Designing a nanobody against a TetR family regulator

The target is a TetR family transcriptional regulator from Actinomycetes, possibly a single domain of the protein. The site is a largely helical surface that mixes small aliphatic side chains with threonines and charged residues. All structures here are computed, and every change in binding is a prediction rather than a measurement.

Target sequence: MSSSPPPPPATSRPHTGRRRNPAVRDAVLRSAAELLAGPDGMAVSIDAIARMAGVSKHTIYRWWPSKGAVLLEAVVEHAQQEVAIPDTGALVTDLATFLADTFRAVERAGALLRRLIAEALRDTASAQEMREFIVARRGGLRSLLVRGQERGELPAEQELELTMDQIYGLMWYRLLIADSPLTADDAARLARSVAGRPHS

Starting nanobody: QVQLQESGGGLVQAGGSLRLSCAASGSDISNNLVGWYRQAPGKQRELVAVIYGSFTLYADSVKGRFTISRDNAKNTVYLQMDSLRPEDTAVYYCNAVVTYSGGKQYWGQGTQVTVSS

Here is the predicted structure of the unmutated complex.
Amino acid sequence: MSSSPPPPPATSRPHTGRRRNPAVRDAVLRSAAELLAGPDGMAVSIDAIARMAGVSKHTIYRWWPSKGAVLLEAVVEHAQQEVAIPDTGALVTDLATFLADTFRAVERAGALLRRLIAEALRDTASAQEMREFIVARRGGLRSLLVRGQERGELPAEQELELTMDQIYGLMWYRLLIADSPLTADDAARLARSVAGRPHS
Amino acid sequence: QVQLQESGGGLVQAGGSLRLSCAASGSDISNNLVGWYRQAPGKQRELVAVIYGSFTLYADSVKGRFTISRDNAKNTVYLQMDSLRPEDTAVYYCNAVVTYSGGKQYWGQGTQVTVSS
Repeated sequence: MSSSPPPPPATSRPHTGRRRNPAVRDAVLRSAAELLAGPDGMAVSIDAIARMAGVSKHTIYRWWPSKGAVLLEAVVEHAQQEVAIPDTGALVTDLATFLADTFRAVERAGALLRRLIAEALRDTASAQEMREFIVARRGGLRSLLVRGQERGELPAEQELELTMDQIYGLMWYRLLIADSPLTADDAARLARSVAGRPHS
Repeated sequence: QVQLQESGGGLVQAGGSLRLSCAASGSDISNNLVGWYRQAPGKQRELVAVIYGSFTLYADSVKGRFTISRDNAKNTVYLQMDSLRPEDTAVYYCNAVVTYSGGKQYWGQGTQVTVSS
């Protein structure tokens, strides 16, 4: 008797380390990332991920509610390894590097991110997952900007939440609405616009 | 593994010119964010100029006097320094930040620039 996919867990992903097998999680995410990097990554199936990771589909669905959730986390895990939060001593350089890495990661995952955002607009659980992902990514950018304030490269009283909204707003606008590229040159120009230099 | 070699420093009279070179080996740096930094005795290292693709940026203290450029065929970034002043005296360092690498960056050994009046 073949089984249908089990319903996803009713609530949040495993958020405690005690019930989560890190080796299984890493195998699933590594398999998903490898398949995404292959030909036609959007055609990746849960069955293919399970087979490559050496686990059952039921095991995957215990941790992730959907294929989209697995793929999003795989993209995030890979990007965390590749997107720098450098400290060269100059905000404009650190920010340019961070944004260039971020834009490249987003460009590589563009089709997937568009689909996941479309799902988030239709579905409350998907919306919550996307919101948590977005909030988690702001920490790195915030740390760069705070260091810039401490060094006098940004005004100490500048509202950083709005600044981050402007930066990410440009990114999402280009990805979702304008369908225009997010280039390394754009990242550098944006970094200049935000933090180019103390003009005195 | 990228290695950066600065050259072109030396002693020069105020108002004079020097051209610094940052030659890279081991990997192509044409897609890296490359910067010149300087450190005077007793001071913190400070950014002088950055080049990344067609984007360039200069510290206010050198704007209009210094020009950063690259020759991708030679895997080399230059800093042309004109109208030099005694306050430009420092050790100049080249830095390359490898994009999409988790923050990997490389520094050269530095080259001394001394501007006398």

Numbering runs sequentially along each chain and follows no antibody scheme. At the start, binder L33 in CDR1 rests on target T93 and A96, while framework Y37 and L47 meet the target around T88 and A90. CDR2 faces the target helix carrying A184 to R192, and CDR3 reaches target E82 and the stretch from T97 to R108. Mutations are always in the binder, and each variant is compared with the incumbent, the best design so far.

After T99R and Y100M in CDR3, the binder is predicted to lose affinity relative to the starting design. Binder T99 hydrogen-bonds to target R104, and binder Y100 lies against target E82, D101, R104, A105 and R108. The variant has no reliable pose. An arginine facing an arginine may be unfavorable, but the two mutations cannot be separated.

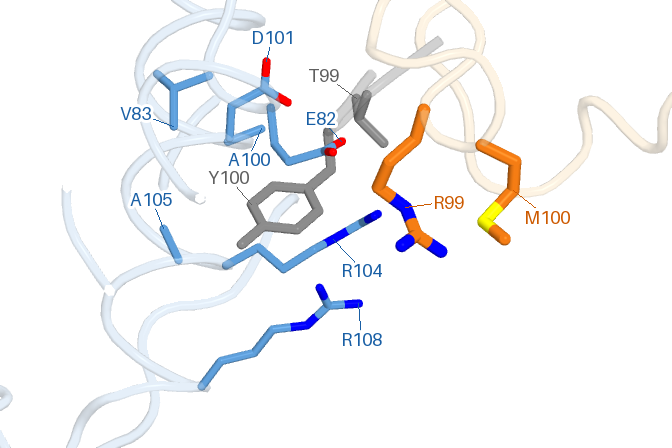
T99R and Y100M laid onto the earlier pose near target E82, D101 and R104, with old side chains gray, new ones orange and target residues blue. Each close-up shows one of several predicted models, with close polar atoms joined by dashes; the description keeps to bonds found in a majority of the models.

S101D in CDR3 seems to hurt predicted binding. The serine's backbone hydrogen-bonds to that of target E82, and with aspartate the model cannot place the binder confidently. Repulsion between two acids is a possible cause in this setting.

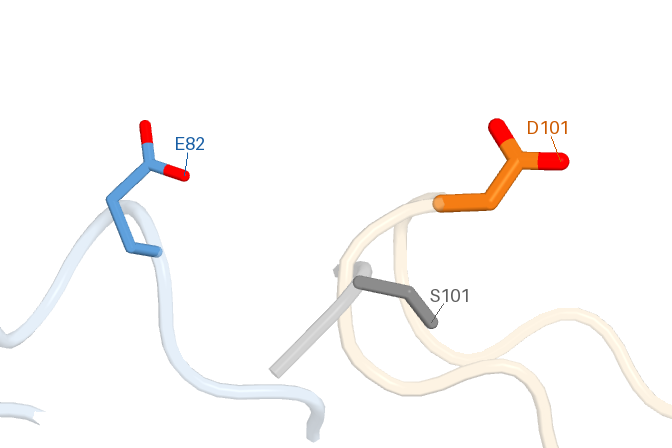
S101D beside target E82.

With S54N in CDR2 and V97L in CDR3, modelled binding weakens. Binder S54 hydrogen-bonds to target D185, and binder V97 touches target T97. Both replacements are larger and might crowd these contacts, though the uncertain pose leaves that untested.

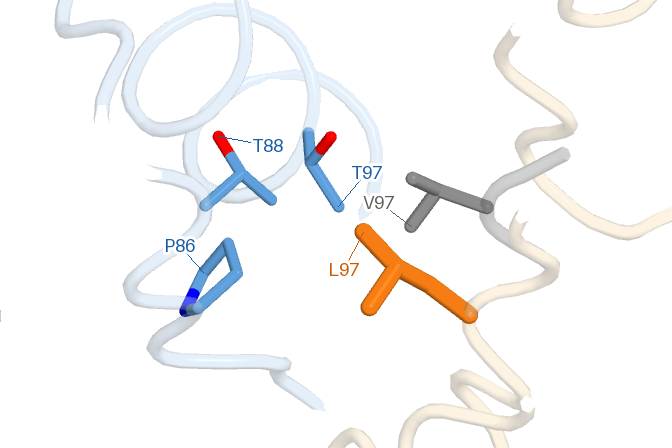
V97L near target P86, T88 and T97.

Given Y100R and G102L, the variant is expected to fall short of the incumbent. These CDR3 mutations put a positive charge where the tyrosine meets target R104 and R108, and add bulk to a glycine whose backbone bonds to target E82. Either could be responsible, and no dependable pose emerges.

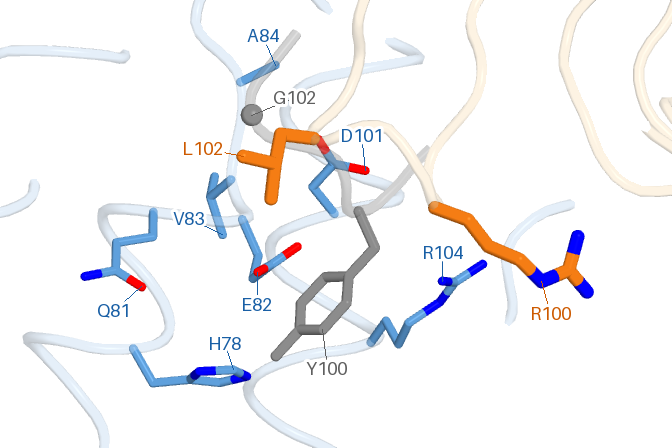
Y100R and G102L laid onto the earlier pose near target E82, D101 and R104.

After G103S, predicted affinity drops. This CDR3 glycine only grazes target A84, so its contacts explain little, and the variant's placement is uncertain. The loop may need a backbone shape that glycine adopts more easily.

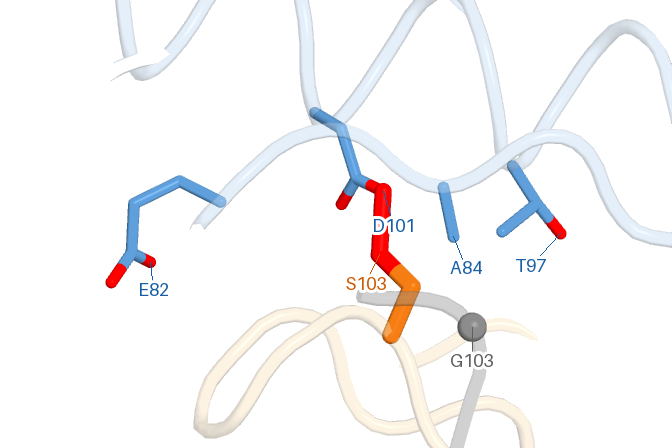
G103S near target E82, A84, T97 and D101.

T99I seems to help binding in the model. Binder position 99 gives up its hydrogen bond to target R104 and instead lies against target T97 and A100. Isoleucine keeps threonine's branched shape while offering more nonpolar surface, which plausibly suits the methyl groups there. Binder L33 and Y37 each gain a contact, although Y52 and Y100 lose some packing. This variant becomes the incumbent.

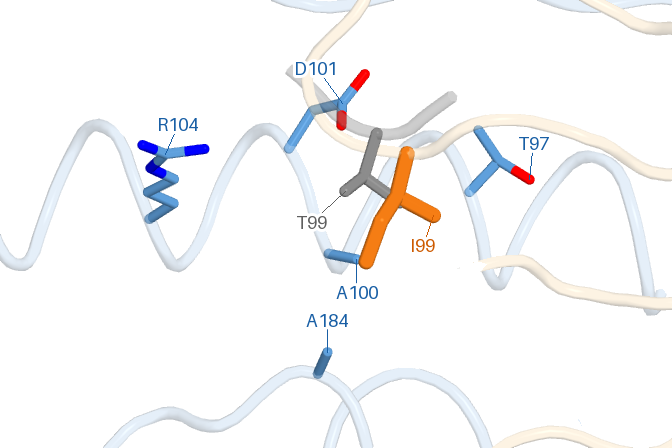
T99I among target T97, A100, D101 and R104.

With G102V, computed binding weakens. The glycine, by now only brushing target E82 and A84, gives way to a valine that presses on both. Meanwhile binder L33 shifts from target A96 and T97 to T93. A new local contact may therefore cost a better fit elsewhere.

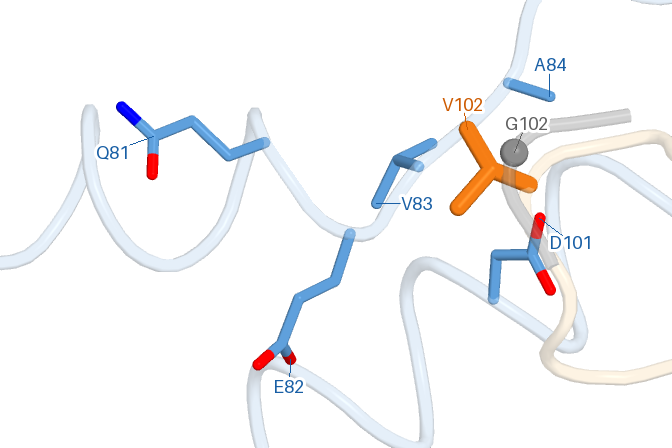
G102V beside target E82 and A84.

Given Y52N and F55I in CDR2, the variant is expected to fall far short of the incumbent. Binder Y52 covers target A184, and binder F55 covers target A188, R189 and R192. With both rings gone, the model finds no convincing pose, and the loss cannot be assigned to either one.

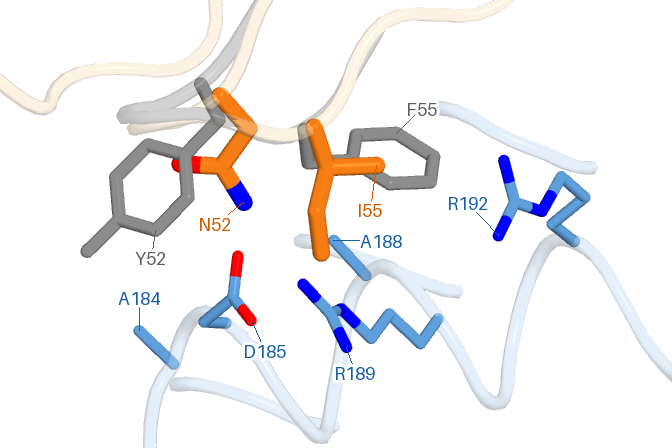
Y52N and F55I laid onto the earlier pose near target A184, A188, R189 and R192.

After F55G, the binder shows a predicted gain in affinity. Glycine gives up the ring's packing and only skims target R192. Binder T56 also loses a backbone hydrogen bond to that arginine, and binder I99 leaves target T97. In exchange, binder Y52 reaches target A188 and binder V97 reaches target T93. Removing the ring may let its neighbors settle closer, or glycine may suit the CDR2 turn. The new incumbent carries T99I and F55G.

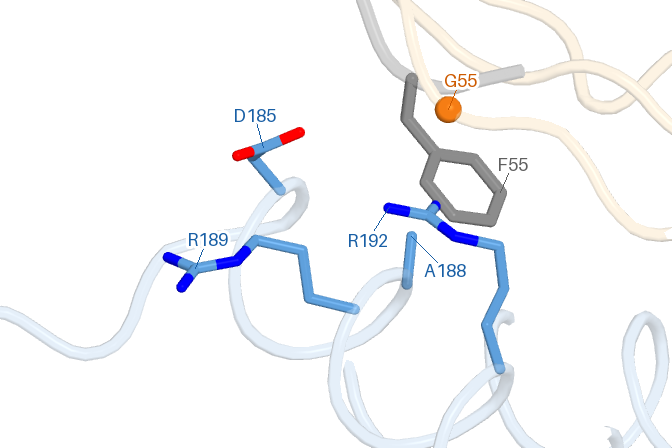
F55G opposite target A188, R189 and R192.

The reversion I99T seems to hurt predicted binding badly. The isoleucine sits on target A100, and restoring threonine leaves the binder without a trustworthy pose. This supports the inference that nonpolar packing here is worth more than the original hydrogen bond.

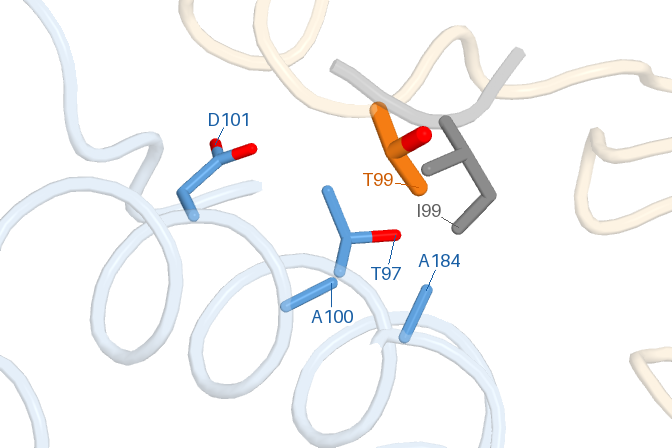
I99T near target T97, A100 and D101.

With V98R and I99L in CDR3, modelled binding weakens. Position 98 makes no lasting target contact before or after. The leucine touches both target T97 and A100, but binder V97 loses target T93, and binder Y100 moves from target A100 to D101. Either the altered branching or the arginine could be disturbing the loop.

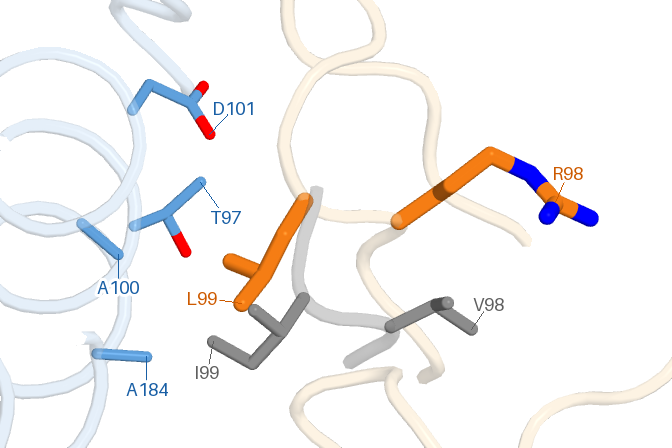
V98R and I99L with target T97, A100 and D101.

Given S101D on this newer background, the variant is expected to fall far below the incumbent. Neither serine nor aspartate holds a contact with the target, and binder Y100 even gains packing on target D101. The contacts do not explain the loss.

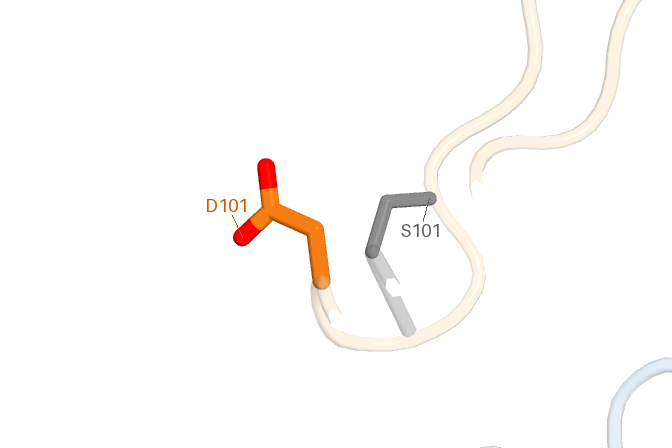
S101D, with no target residue close enough to be drawn.

After N31S in CDR1 and L57F in CDR2, predicted affinity rises. Position 31 stays clear of the target in both forms. The phenylalanine keeps leucine's contacts with target V92 and R192 and extends to A195 and G196. A flat ring suits such small residues and the long arginine side chain, making L57F the likelier contributor, though it is not tested alone. Both mutations join the incumbent.

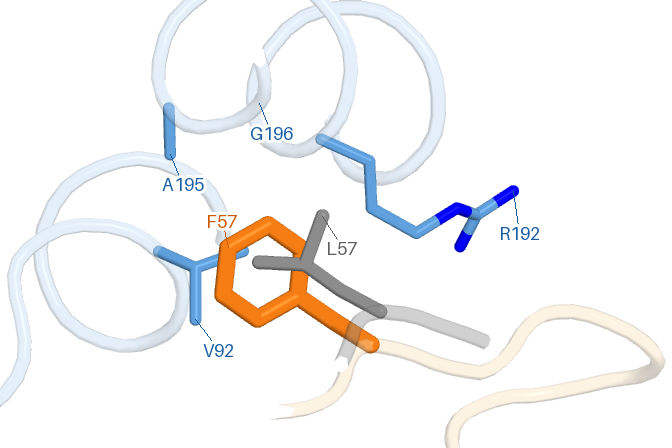
L57F against target V92, R192, A195 and G196.

S101D, applied to this incumbent, seems neutral for predicted binding. The serine's faint contact with target D101 disappears, as do hydrogen bonds from binder Y100 to target A184 and from binder G102 to target D101. The same mutation evidently behaves differently on different backgrounds, for reasons the contacts leave unclear. The incumbent stays.

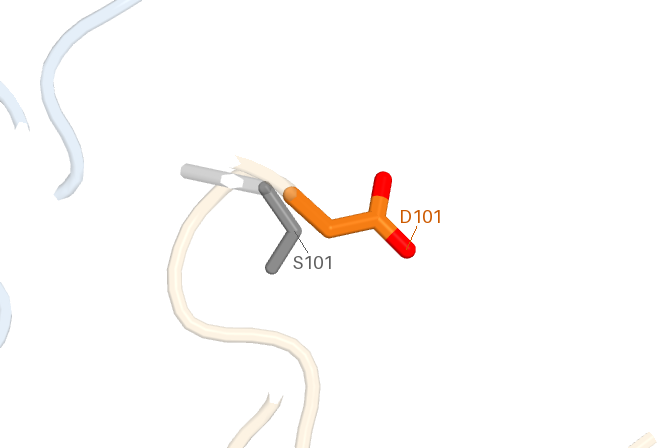
S101D, with no target residue near enough to appear.

With Y100N, computed binding holds about steady. The tyrosine lies against target A100, R104 and A184, bonds through its backbone to target D101 and R104, and hydrogen-bonds to the backbone of target A184. Asparagine keeps only the packing on R104 and forms a backbone bond to target Q81, while binder Y37 gains a bond to target T93. These may compensate, so the ring appears dispensable, but the incumbent is kept.

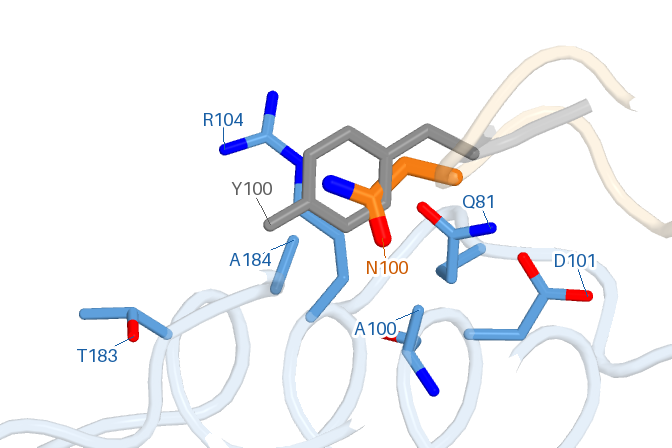
Y100N among target Q81, A100, D101, R104 and A184.

Given N32L in CDR1, the variant is expected to roughly equal the incumbent. Neither side chain engages the target, and neighboring binder L33 loses its contact with target A96. Hydrophobicity away from the interface seems to add nothing, and the mutation is not kept.

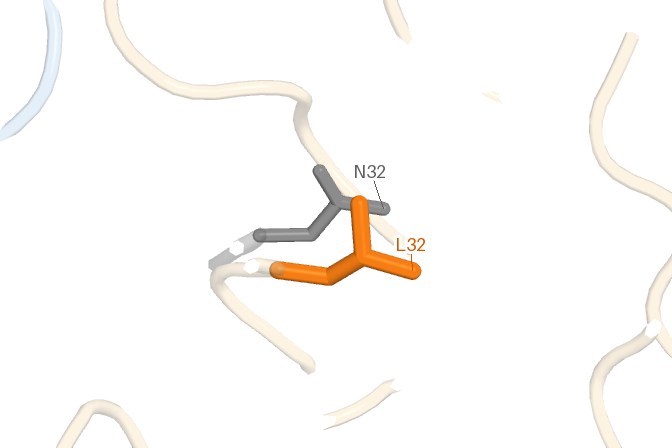
N32L, with no target residue within drawing range.

After V50K in CDR2, the binder shows a large predicted loss in affinity. The valine lightly touches target V92 and T93, and the lysine variant cannot be placed with confidence. A long, charged side chain probably fits poorly in this sheltered, mostly nonpolar spot.

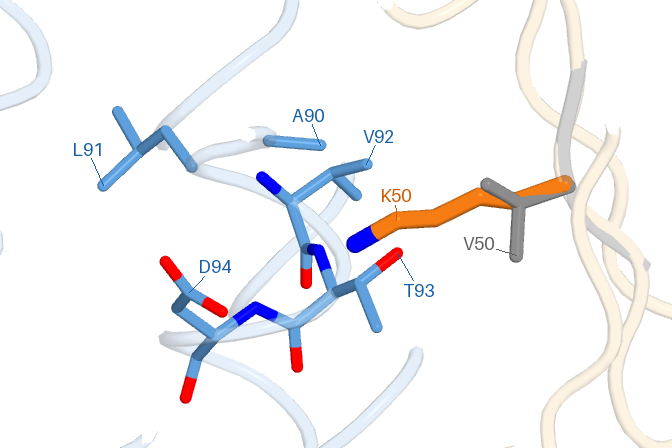
V50K laid onto the earlier pose near target V92, T93 and D94.

Y100W seems to hurt predicted binding severely. Tryptophan leaves target A100 and A184 and spreads over target E82, D101, R104, A105 and R108. Despite some new contacts elsewhere, binder F57 loses target A195, binder V97 loses target T93, and binder G102 loses its bond to target D101. Since the smaller asparagine is tolerated, excess bulk may be shifting the whole binder.

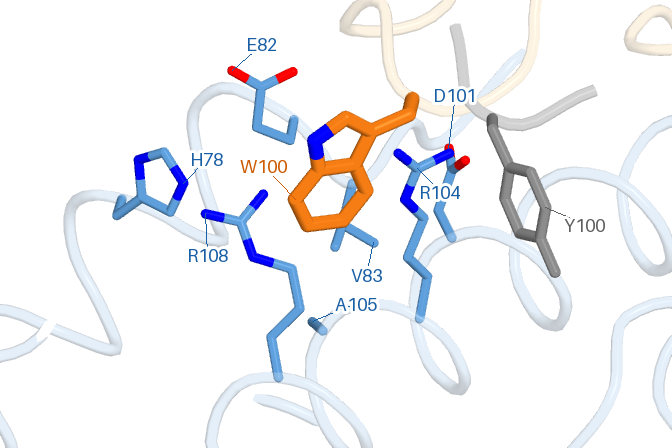
Y100W against target E82, D101, R104, A105 and R108.

The best design overall carries N31S, F55G, L57F and T99I. It is predicted to bind far better than the starting nanobody, and its interface is modelled with confidence.

Final nanobody: QVQLQESGGGLVQAGGSLRLSCAASGSDISSNLVGWYRQAPGKQRELVAVIYGSGTFYADSVKGRFTISRDNAKNTVYLQMDSLRPEDTAVYYCNAVVIYSGGKQYWGQGTQVTVSS

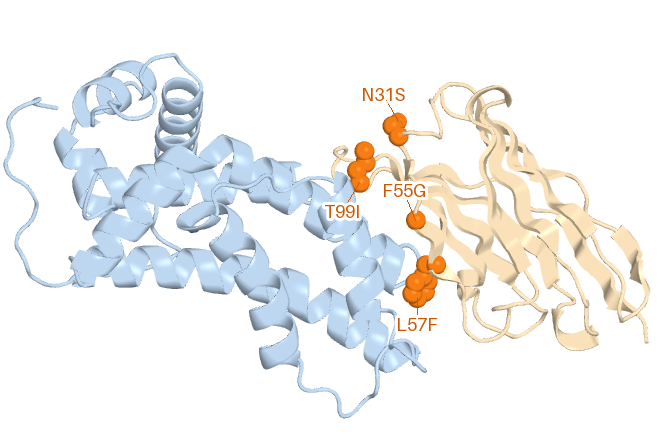
The final complex, with the target pale blue, the binder pale orange and side chains that differ from the start as orange spheres.

For this target, the predictions favor close nonpolar packing on small helical residues. Binder position 99 does best with isoleucine over target A100, beside binder L33 and V97 on target T93 and T97. In CDR2, the favored arrangement has tyrosine at 52 on target A184 and A188, glycine at 55, and phenylalanine at 57 across target V92, R192, A195 and G196. Framework Y37 and L47 hold the edge at target T88 and A90, though neither is varied here. Binder position 100 accepts tyrosine or asparagine next to target R104, and glycine remains preferred at binder 102 and 103.

The predictions argue against lysine at binder position 50, a return to threonine at 99, tryptophan at 100 and added bulk at 102 or 103. Aspartate at binder 101 is neutral at best.